# A minibinder for a Solirubrobacterales SCO family protein

A leucine in one loop of the target, an SCO family protein from a Solirubrobacterales bacterium, was the landmark of this site: both helices of the starting minibinder rested against it. All structures and binding effects here came from computation, not experiment.

Target sequence: MIRRAGHWPLLLCLAALLGGCGSSGVATGDTTNGVVGSGLQGLVLRPQKPEPPLALRNYTGAQVNLRAFRGQAVLVTFVYTHCPDVCPLIVSNLAAAQRQLGPRAHEVHIVAVTVDPKNDTSTAVRKFLAERGAAGRMDYLIGSRRELLPVWNTWGVAVNVNKYEDTEAHSALLFGITPAGKIAVVYSSNFTPAQIVHDVPLLERS

Starting binder: QRGNYLSAEFQRLLQRFMMEQILNAAKEYLRERGQSSFSEEVIAELYRRAKKEAKNFGFDEEEFLRRFEEFLRRNQ

Modelled complex:
């Protein structure tokens, strides 16, 4: 790479330190979180927050309780199958991260939770996951609206059943949870597989 | 705000963490260069980052940027 006199280095240093490099877009402190010691490439929560309760049926029929995953890092996200934009990408990227983790894939459990219980049937979810290379790589929790409402409320997810068509509503977050059951980091929907692969070992040791 | 997957209370919590993270990054940049005040160029970059993160996290942009401006004034 060719370097030019004087004023080039200042602009590059500013951009790099503030996370303005290229398409990474993960400027949420990935270059500076090391100052506080976490190294996590998302929005870091200090102090960490206890995970809210989460106990629902998986699309396979098995009962899932988040507390059963103590001892592992856990990734939780809220999505739906009729999502026209960001949710398919989130699920595909999580599946890719899980593949890229290789032997370390067993150190993390991935849990998706429906925000559209009416349309997210077992059959719909099974197809959705298969089409995104995610079959067998994550849980996807479903149920009635009555069962989901308390989960959405305690997780800070505001759901309006008539608002799924907002094309600018790309705020499906990814929660990174430590083996102790603490939310340590939140990623926006723009996370990359590389960030998850980087962060899973850090979450595991948190 | 409510219709975008985040409750207003939770959005305000994430906004606080985000503002702190953006400011700390800027302070580290200045510290490494022996500087103690934000130039207009640095401030402009902080606002560009704040706008980007508001979109990524689903914050109300006008509310967040207003809060961020006040936050910067208090935490120079």
């Amino acid at each position: 790479m060719i370097r030019r006199a004087g004023h080039w280095p200042l602009l590059l240093c500013l951009a790099a330190l503030l996370g303005g490099c290229g398409s990474s877009g993960v400027a949420t402190g990935d270059t500076t979180n090391g100052v506080v010691g976490s190294g996590l490439q998302g929005l870091v929560l200090r102090p960490q927050k206890p995970e809210p309760p989460l106990a629902l049926r998986n699309y396979t029929g098995a009962q899932v309780n988040l507390r059963a995953f103590r001892g592992q890092a856990v990734l939780v996200t809220f999505v739906y199958t009729h999502c026209p934009d960001v949710c398919p990408l989130i699920v595909s990227n999580l599946a890719a991260a899980q593949r890229q983790l290789g032997p370390r894939a067993h150190e993390v459990h991935i849990v998706a939770v429906t925000v559209d219980p009416k349309n997210d049937t077992s059959t719909a979810v099974r197809k959705f996951l298969a089409e995104r290379g995610a079959a067998g790589r994550m849980d996807y929790l479903i149920g009635s609206r009555r069962e989901l409402l308390p989960v959405w409320n305690t997780w800070g997810v505001a759901v309006n059943v008539n608002k799924y068509e907002d094309t600018e509503a790309h705020s499906a977050l990814l929660f990174g949870i430590t083996p102790a059951g603490k939310i340590a980091v939140v990623y926006s929907s723009n996370f990359t597989p590389a960030q998850i692969v980087h962060d899973v070992p850090l979450l595991e040791r948190s | 705000q409510r219709g975008n997957y985040l409750s207003a209370e939770f959005q305000r919590l994430l906004q606080r963490f985000m503002m702190e993270q953006i400011l700390n990054a800027a302070k580290e940049y200045l510290r490494e260069r022996g500087q103690s005040s934000f130039s207009e160029e640095v401030i402009a970059e902080l606002y560009r980052r704040a706008k980007k993160e508001a979109k990524n996290f689903g914050f109300d942009e006008e509310e967040f940027l207003r809060r961020f401006e006040e936050f910067l004034r208090r935490n120079q």

That leucine was target Leu43. A short binder strand also paired with the target's backbone at Ala158. Each trial edited the working design, meaning the best binder so far, and edited positions always belong to the binder.

## Trial 1: Asn4Phe, Gln21Ile, Arg33His

Asn4, in the strand, grazed target Ala158 and Ser171. Gln21, in the first helix, lay on target Leu43 and hydrogen-bonded to the backbone of Gly42 and Val44. Arg33 had no steady contact.

The edits were predicted to weaken binding and were dropped. In a shifted pose, Phe4 reached target Val115, Val157, Val159 and Ala172. Ile21 still packed on the target loop but could not hydrogen-bond to it, which may have outweighed that gain.

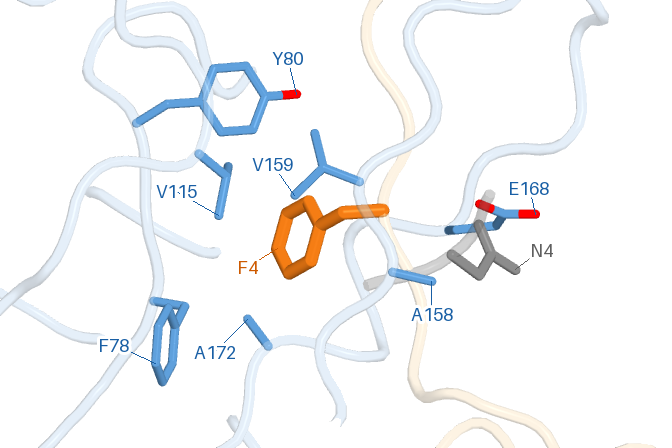
Asn4Phe near target Val115, Val159 and Ala172, with the old side chain gray, the new one orange and target residues blue. Throughout, dashed lines are the polar contacts of just the one model drawn; only those that persist from model to model count as bonds in the text.

## Trial 2: Tyr5Phe, Leu14Arg, Arg33Lys

Tyr5 paired backbones with target Ala158, Leu14 in the first helix packed against target Leu43, and Arg33 was free.

The expectation was much weaker binding, and the edits were discarded. No reliable pose emerged. Arginine at position 14 was a plausible cause, since it put a charge on a hydrophobic contact.

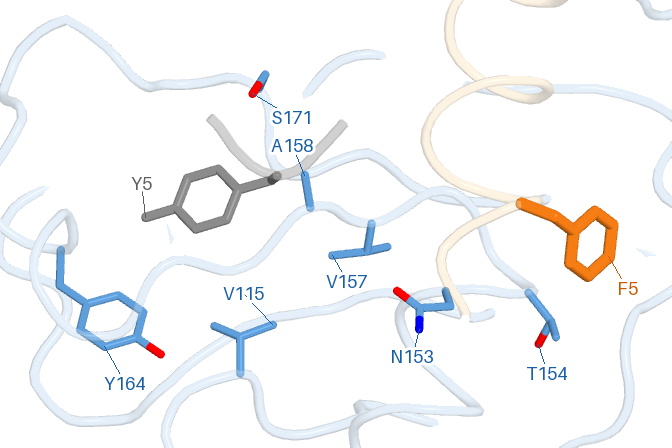
Tyr5Phe near target Val157, Ala158 and Tyr164.

## Trial 3: Leu14Phe, Arg49Phe, Gly58Ile

Leu14 rested on target Leu43. Arg49, in the second helix, had no steady partner, and loop residue Gly58 brushed target Ser171.

The variant was expected to bind far less tightly than the working design and was set aside. Its placement was uncertain. Phenylalanine might have crowded Leu43, or isoleucine might have strained a turn suited to glycine.

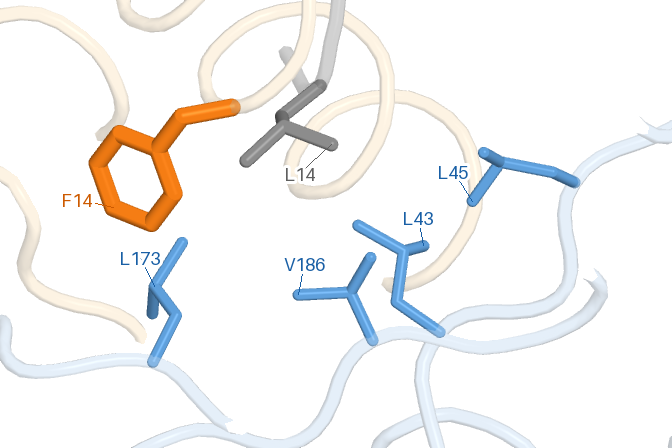
Leu14Phe near target Leu43, Leu45 and Leu173.

## Trial 4: Arg2Ile, Ser7Leu

Arg2, near the N-terminus, made no lasting contact. Ser7, just after the strand, touched target Gly156 and hydrogen-bonded to it through the backbone.

This pair greatly weakened predicted binding and was not kept. The model could not settle on a pose. Leucine may have suited the junction between strand and helix less well than a small polar residue.

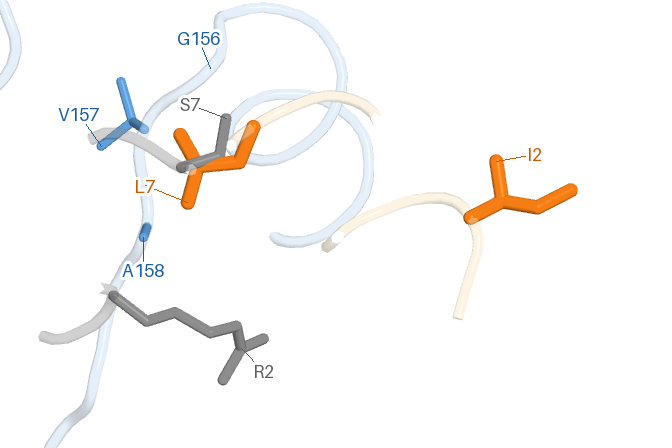
Ser7Leu and Arg2Ile, with target Gly156, Val157 and Ala158.

## Trial 5: Arg2Ile, Leu13Phe

Neither Arg2 nor Leu13, in the first helix, touched the target steadily.

The prediction was that binding strengthened, and this became the working design. The pose shifted: Ile2 packed against target Tyr80 and Asp116, with a backbone hydrogen bond to Tyr80, while Phe13 lay on target Leu45 and Lys49. Binder Gly3 also paired with target Asn160. Both edits probably helped by covering more surface, though neither was tested alone. Arg2Ile's presence here pointed to Ser7Leu as the problem in trial 4.

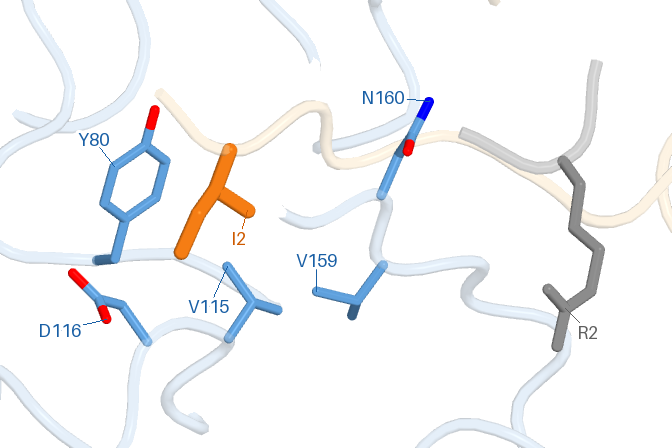
Arg2Ile near target Tyr80, Val115 and Asp116.

## Trial 6: Tyr29Phe, Gly58Thr

Tyr29, in the first helix, packed on target Leu14 and Leu17. Gly58 had no steady contact.

The variant was predicted to bind much less tightly, so the working design stood. No dependable pose was found. As in trial 3, a beta-branched residue had replaced Gly58, suggesting that the loop needed glycine's flexibility, although the lost tyrosine hydroxyl could also have mattered.

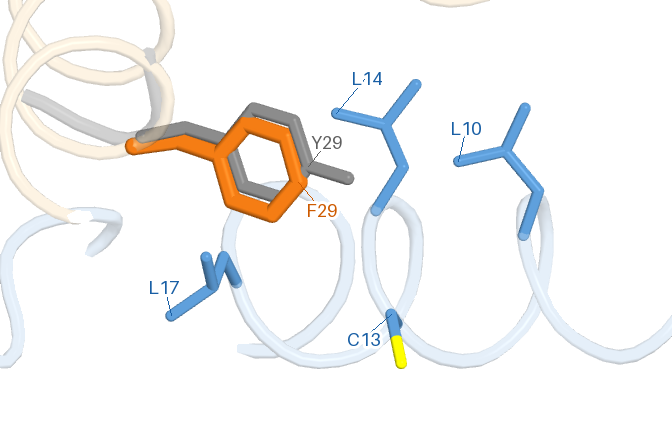
Tyr29Phe near target Leu10, Leu14 and Leu17.

## Trial 7: Gly3Ala, Tyr5Leu, Phe10Met

Gly3 and Tyr5 paired backbones with target Asn160 and Ala158 respectively, and Tyr5 packed on both. Phe10, in the first helix, covered target Gly156 and Phe175.

The edits left predicted binding about unchanged and were not adopted. Ala3 traded its backbone bond for contact with target Tyr164, and Met10 lost target Phe175. Leu5 touched target Ala169 and kept the Ala158 pairing, which may have mattered more than the tyrosine ring.

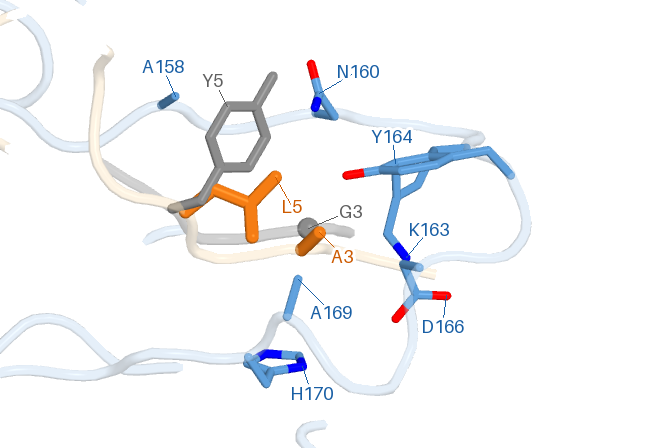
Tyr5Leu and Gly3Ala near target Ala158, Asn160, Tyr164 and Ala169.

## Trial 8: Phe10Met, Leu14Phe, Phe57Leu

Phe10 lay on target Gly156 and Phe175, and Leu14 on target Leu43. Phe57, in the second helix, sat among target Leu43, Leu173, Val186, Tyr187 and Ser188.

Binding was expected to weaken sharply, and the set was rejected. The variant had no convincing pose. Met10 had been tolerated in trial 7, so crowding by Phe14 or underfilling by Leu57 seemed likelier causes.

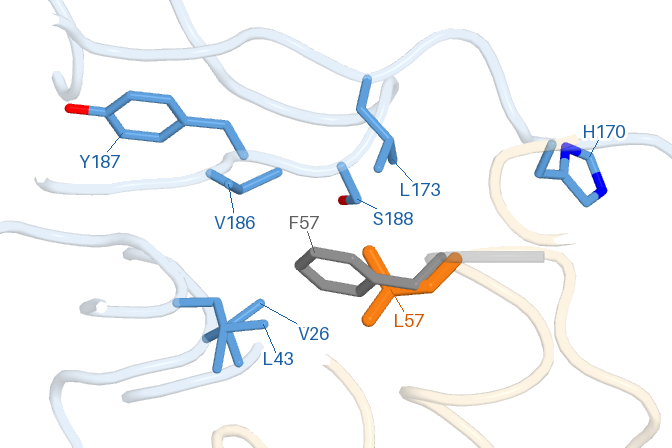
Phe57Leu near target Leu43, Leu173, Val186 and Tyr187.

## Trial 9: Gln1His, Glu28Arg, Phe57Tyr

Terminal Gln1 touched target Tyr164, Glu28 in the first helix skimmed target Thr32, and Phe57 occupied its hydrophobic patch.

The variant was modelled as binding about as well as the working design, which was retained. The pose moved and His1 met target Pro84. Tyr57 hydrogen-bonded to the backbone of target Leu43 and Val186 but left Leu173, and the pairing between binder Gly3 and target Asn160 disappeared. Gains and losses apparently balanced.

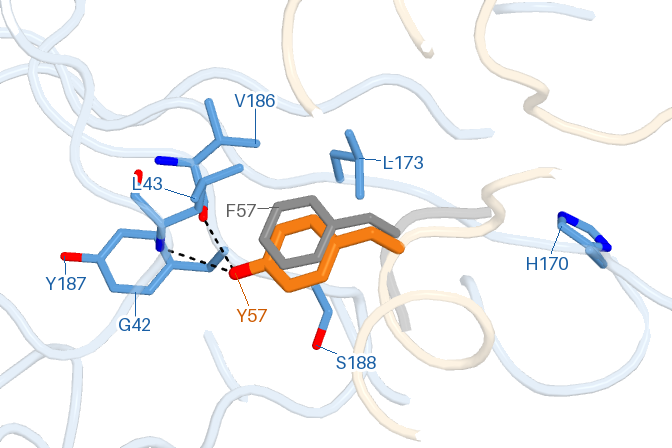
Phe57Tyr near target Leu43, Leu173 and Val186.

## Trial 10: Gln1Glu, Lys52Arg, Glu53Arg

Gln1 lay against target Tyr164. In the second helix, Lys52 just reached target Ser23 and Glu53 had no steady partner.

These edits were predicted to weaken binding greatly and were dropped. No trustworthy pose resulted, and the sparse original contacts did not explain why.

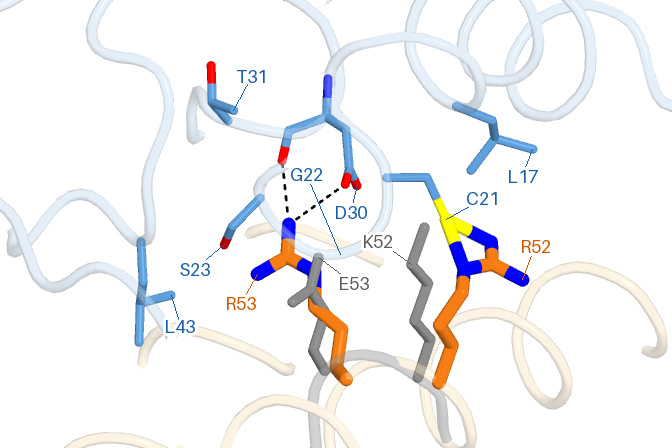
Glu53Arg and Lys52Arg near target Cys21, Ser23 and Asp30.

## Trial 11: Glu28Asp, Arg49Glu

Glu28 grazed target Thr32, and Arg49 brushed target Leu18, Cys21 and Ala27.

The expectation was essentially unchanged binding, and neither edit was kept. In a shifted pose, Asp28 still grazed Thr32 and Glu49 made no steady contact. Both positions seemed peripheral, since even a charge reversal was tolerated.

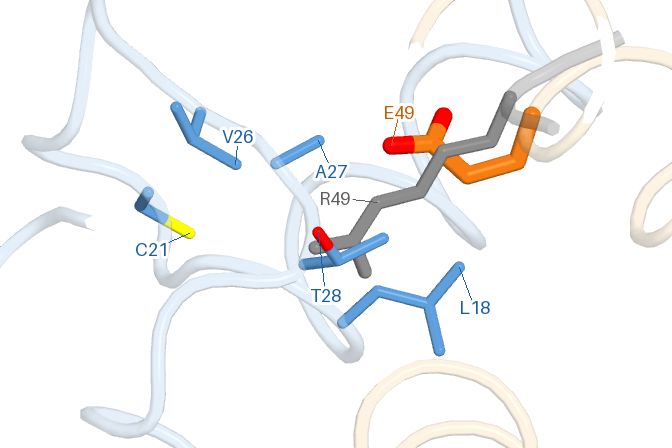
Arg49Glu near target Leu18, Cys21 and Ala27.

## Trial 12: Asn4Ile, Ser7Asn, Asn24Arg

In the working design, Asn4 touched target Val115 and hydrogen-bonded to target Ser171 and the Phe78 backbone. Ser7 paired with target Gly156. Asn24, in the first helix, was free.

The variant was expected to bind more tightly and became the working design. The pose shifted, with Ile4 exchanging hydrogen bonds for packing on target Tyr80, Val115 and Ala172. Isoleucine favors strands and plausibly suited this nonpolar pocket. Asn7 kept the Gly156 bond and added packing there. Arg24 sat near the like-charged target Arg46, so it may have been merely a passenger; no edit was isolated.

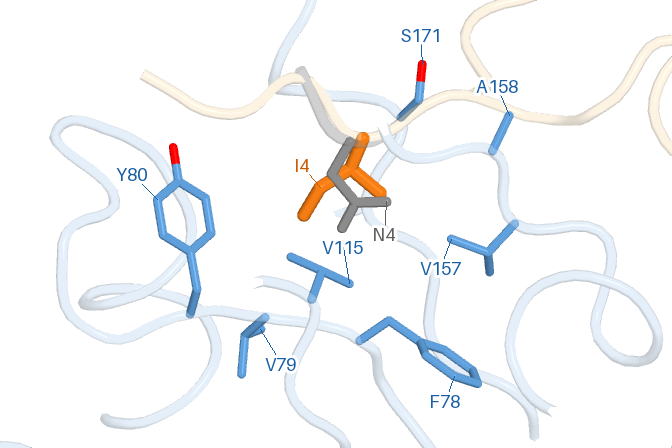
Asn4Ile near target Phe78, Tyr80, Val115 and Ser171.

## Trial 13: Leu6Glu, Lys55Tyr

Leu6, in the strand, packed on target Leu173. Lys55, in the second helix, had no steady contact.

The pair severely weakened predicted binding and was discarded. The model gave no credible pose. Burying a carboxylate against Leu173 was the likelier cost.

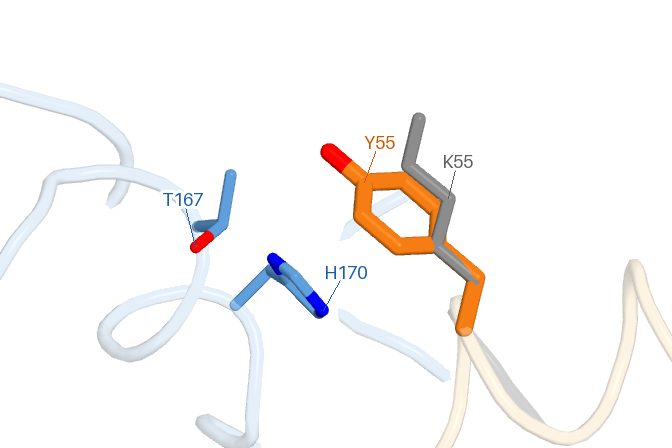
Lys55Tyr near target Thr167 and His170.

## Trial 14: Leu6Lys, Phe13Tyr

Leu6 rested on target Leu173, and Phe13 on target Lys49.

The prediction was much weaker binding, so the working design stayed. Both new residues kept those partners, but the pose shifted and binder Ile4 lost target Ala172. These small changes hardly explained the drop. Together with trial 13, it suggested that position 6 disfavored either charge.

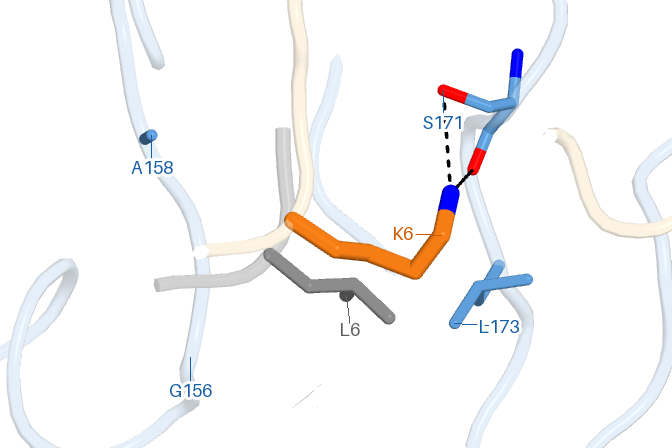
Leu6Lys near target Gly156, Ser171 and Leu173.

## Trial 15: Gly3Ala, Ala25Gln, Arg49Leu

Gly3 paired with target Asn160, Ala25 in the first helix was free, and Arg49 skimmed target Thr31 and Thr32.

The variant was expected to bind about as well as the working design and was not adopted. In a shifted pose, Ala3 kept the pairing and touched target Thr167, Gln25 hydrogen-bonded to the target Gly29 backbone, and Leu49 met target Leu18. Binder Arg24 gained a salt bridge with target Asp30, while Ile4 lost target Ala172. Contacts with the target's N-terminal stretch appeared to add little.

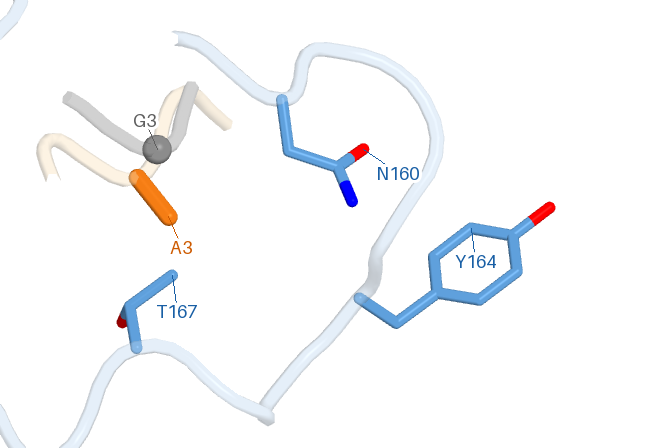
Gly3Ala near target Asn160, Tyr164 and Thr167.

## Trial 16: Tyr5Trp, Arg49His, Phe57Trp

Tyr5 paired with target Ala158 and packed on Asn160 and Tyr164. Arg49 grazed target Thr31 and Thr32, and Phe57 filled the patch beside target Leu43.

The edits were predicted to weaken binding substantially and were dropped. The pose moved, yet Trp5 kept its pairing, His49 touched target Leu18, and Trp57 retained its partners while adding a backbone hydrogen bond to target Ser171. The contacts did not account for the loss, though the bulky indoles may have strained the fit.

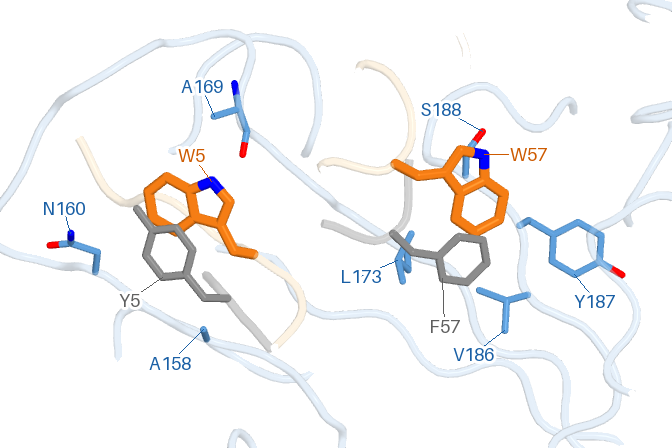
Tyr5Trp and Phe57Trp, with target Ala158, Asn160, Leu173 and Val186.

## Trial 17: Arg48His, Lys55Glu

In the second helix, Arg48 brushed target Thr28 and Lys55 had no steady partner.

Binding was expected to stay about the same, and the edits were not kept. Neither new residue held a contact, consistent with both lying outside the interface. Lys55Glu's harmlessness further implicated Leu6Glu in trial 13.

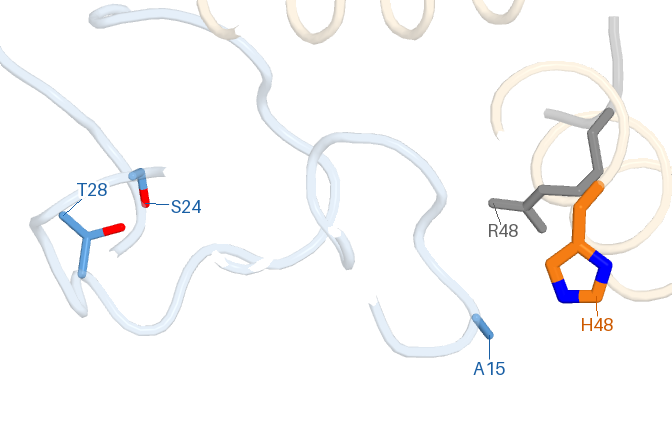
Arg48His near target Ala15, Ser24 and Thr28.

## The final design

The best design overall came from trial 12 and carried Arg2Ile, Asn4Ile, Ser7Asn, Leu13Phe and Asn24Arg. It was predicted to bind far better than the starting binder, with a confidently modelled interface.

Final binder: QIGIYLNAEFQRFLQRFMMEQILRAAKEYLRERGQSSFSEEVIAELYRRAKKEAKNFGFDEEEFLRRFEEFLRRNQ

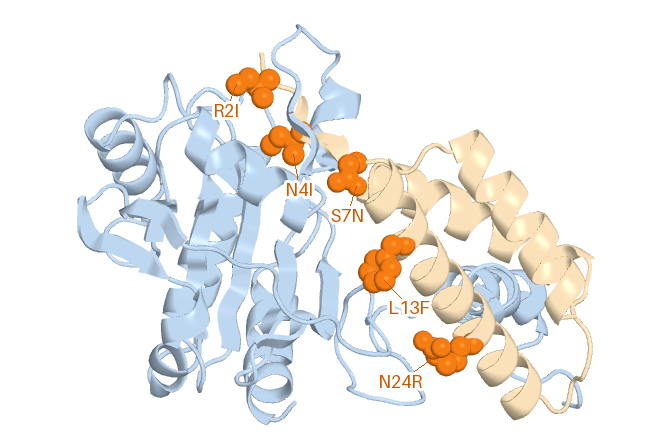
The final complex, with the target pale blue, the binder pale orange and side chains that differ from the start as orange spheres.

## What this target wants from a binder

The predictions favored a binder strand whose positions 3, 5 and 7 paired backbones with target Asn160, Ala158 and Gly156. Isoleucine suited positions 2 and 4, near target Tyr80 and Val115. Position 6 favored leucine against target Leu173, and position 7 a small polar residue.

Around target Leu43, the favored design kept hydrophobic Leu14, Phe17 and Met18, with Gln21 hydrogen-bonding to the target loop. Binder Phe10 covered target Phe175, Phe13 lay along target Lys49, and position 57 suited phenylalanine or tyrosine.

The predictions argued against charge at binder positions 6 and 14, leucine at 7, phenylalanine at 14, leucine or tryptophan at 57, and beta-branched replacements for Gly58. Because edits always came in groups, each of these warnings remained an inference.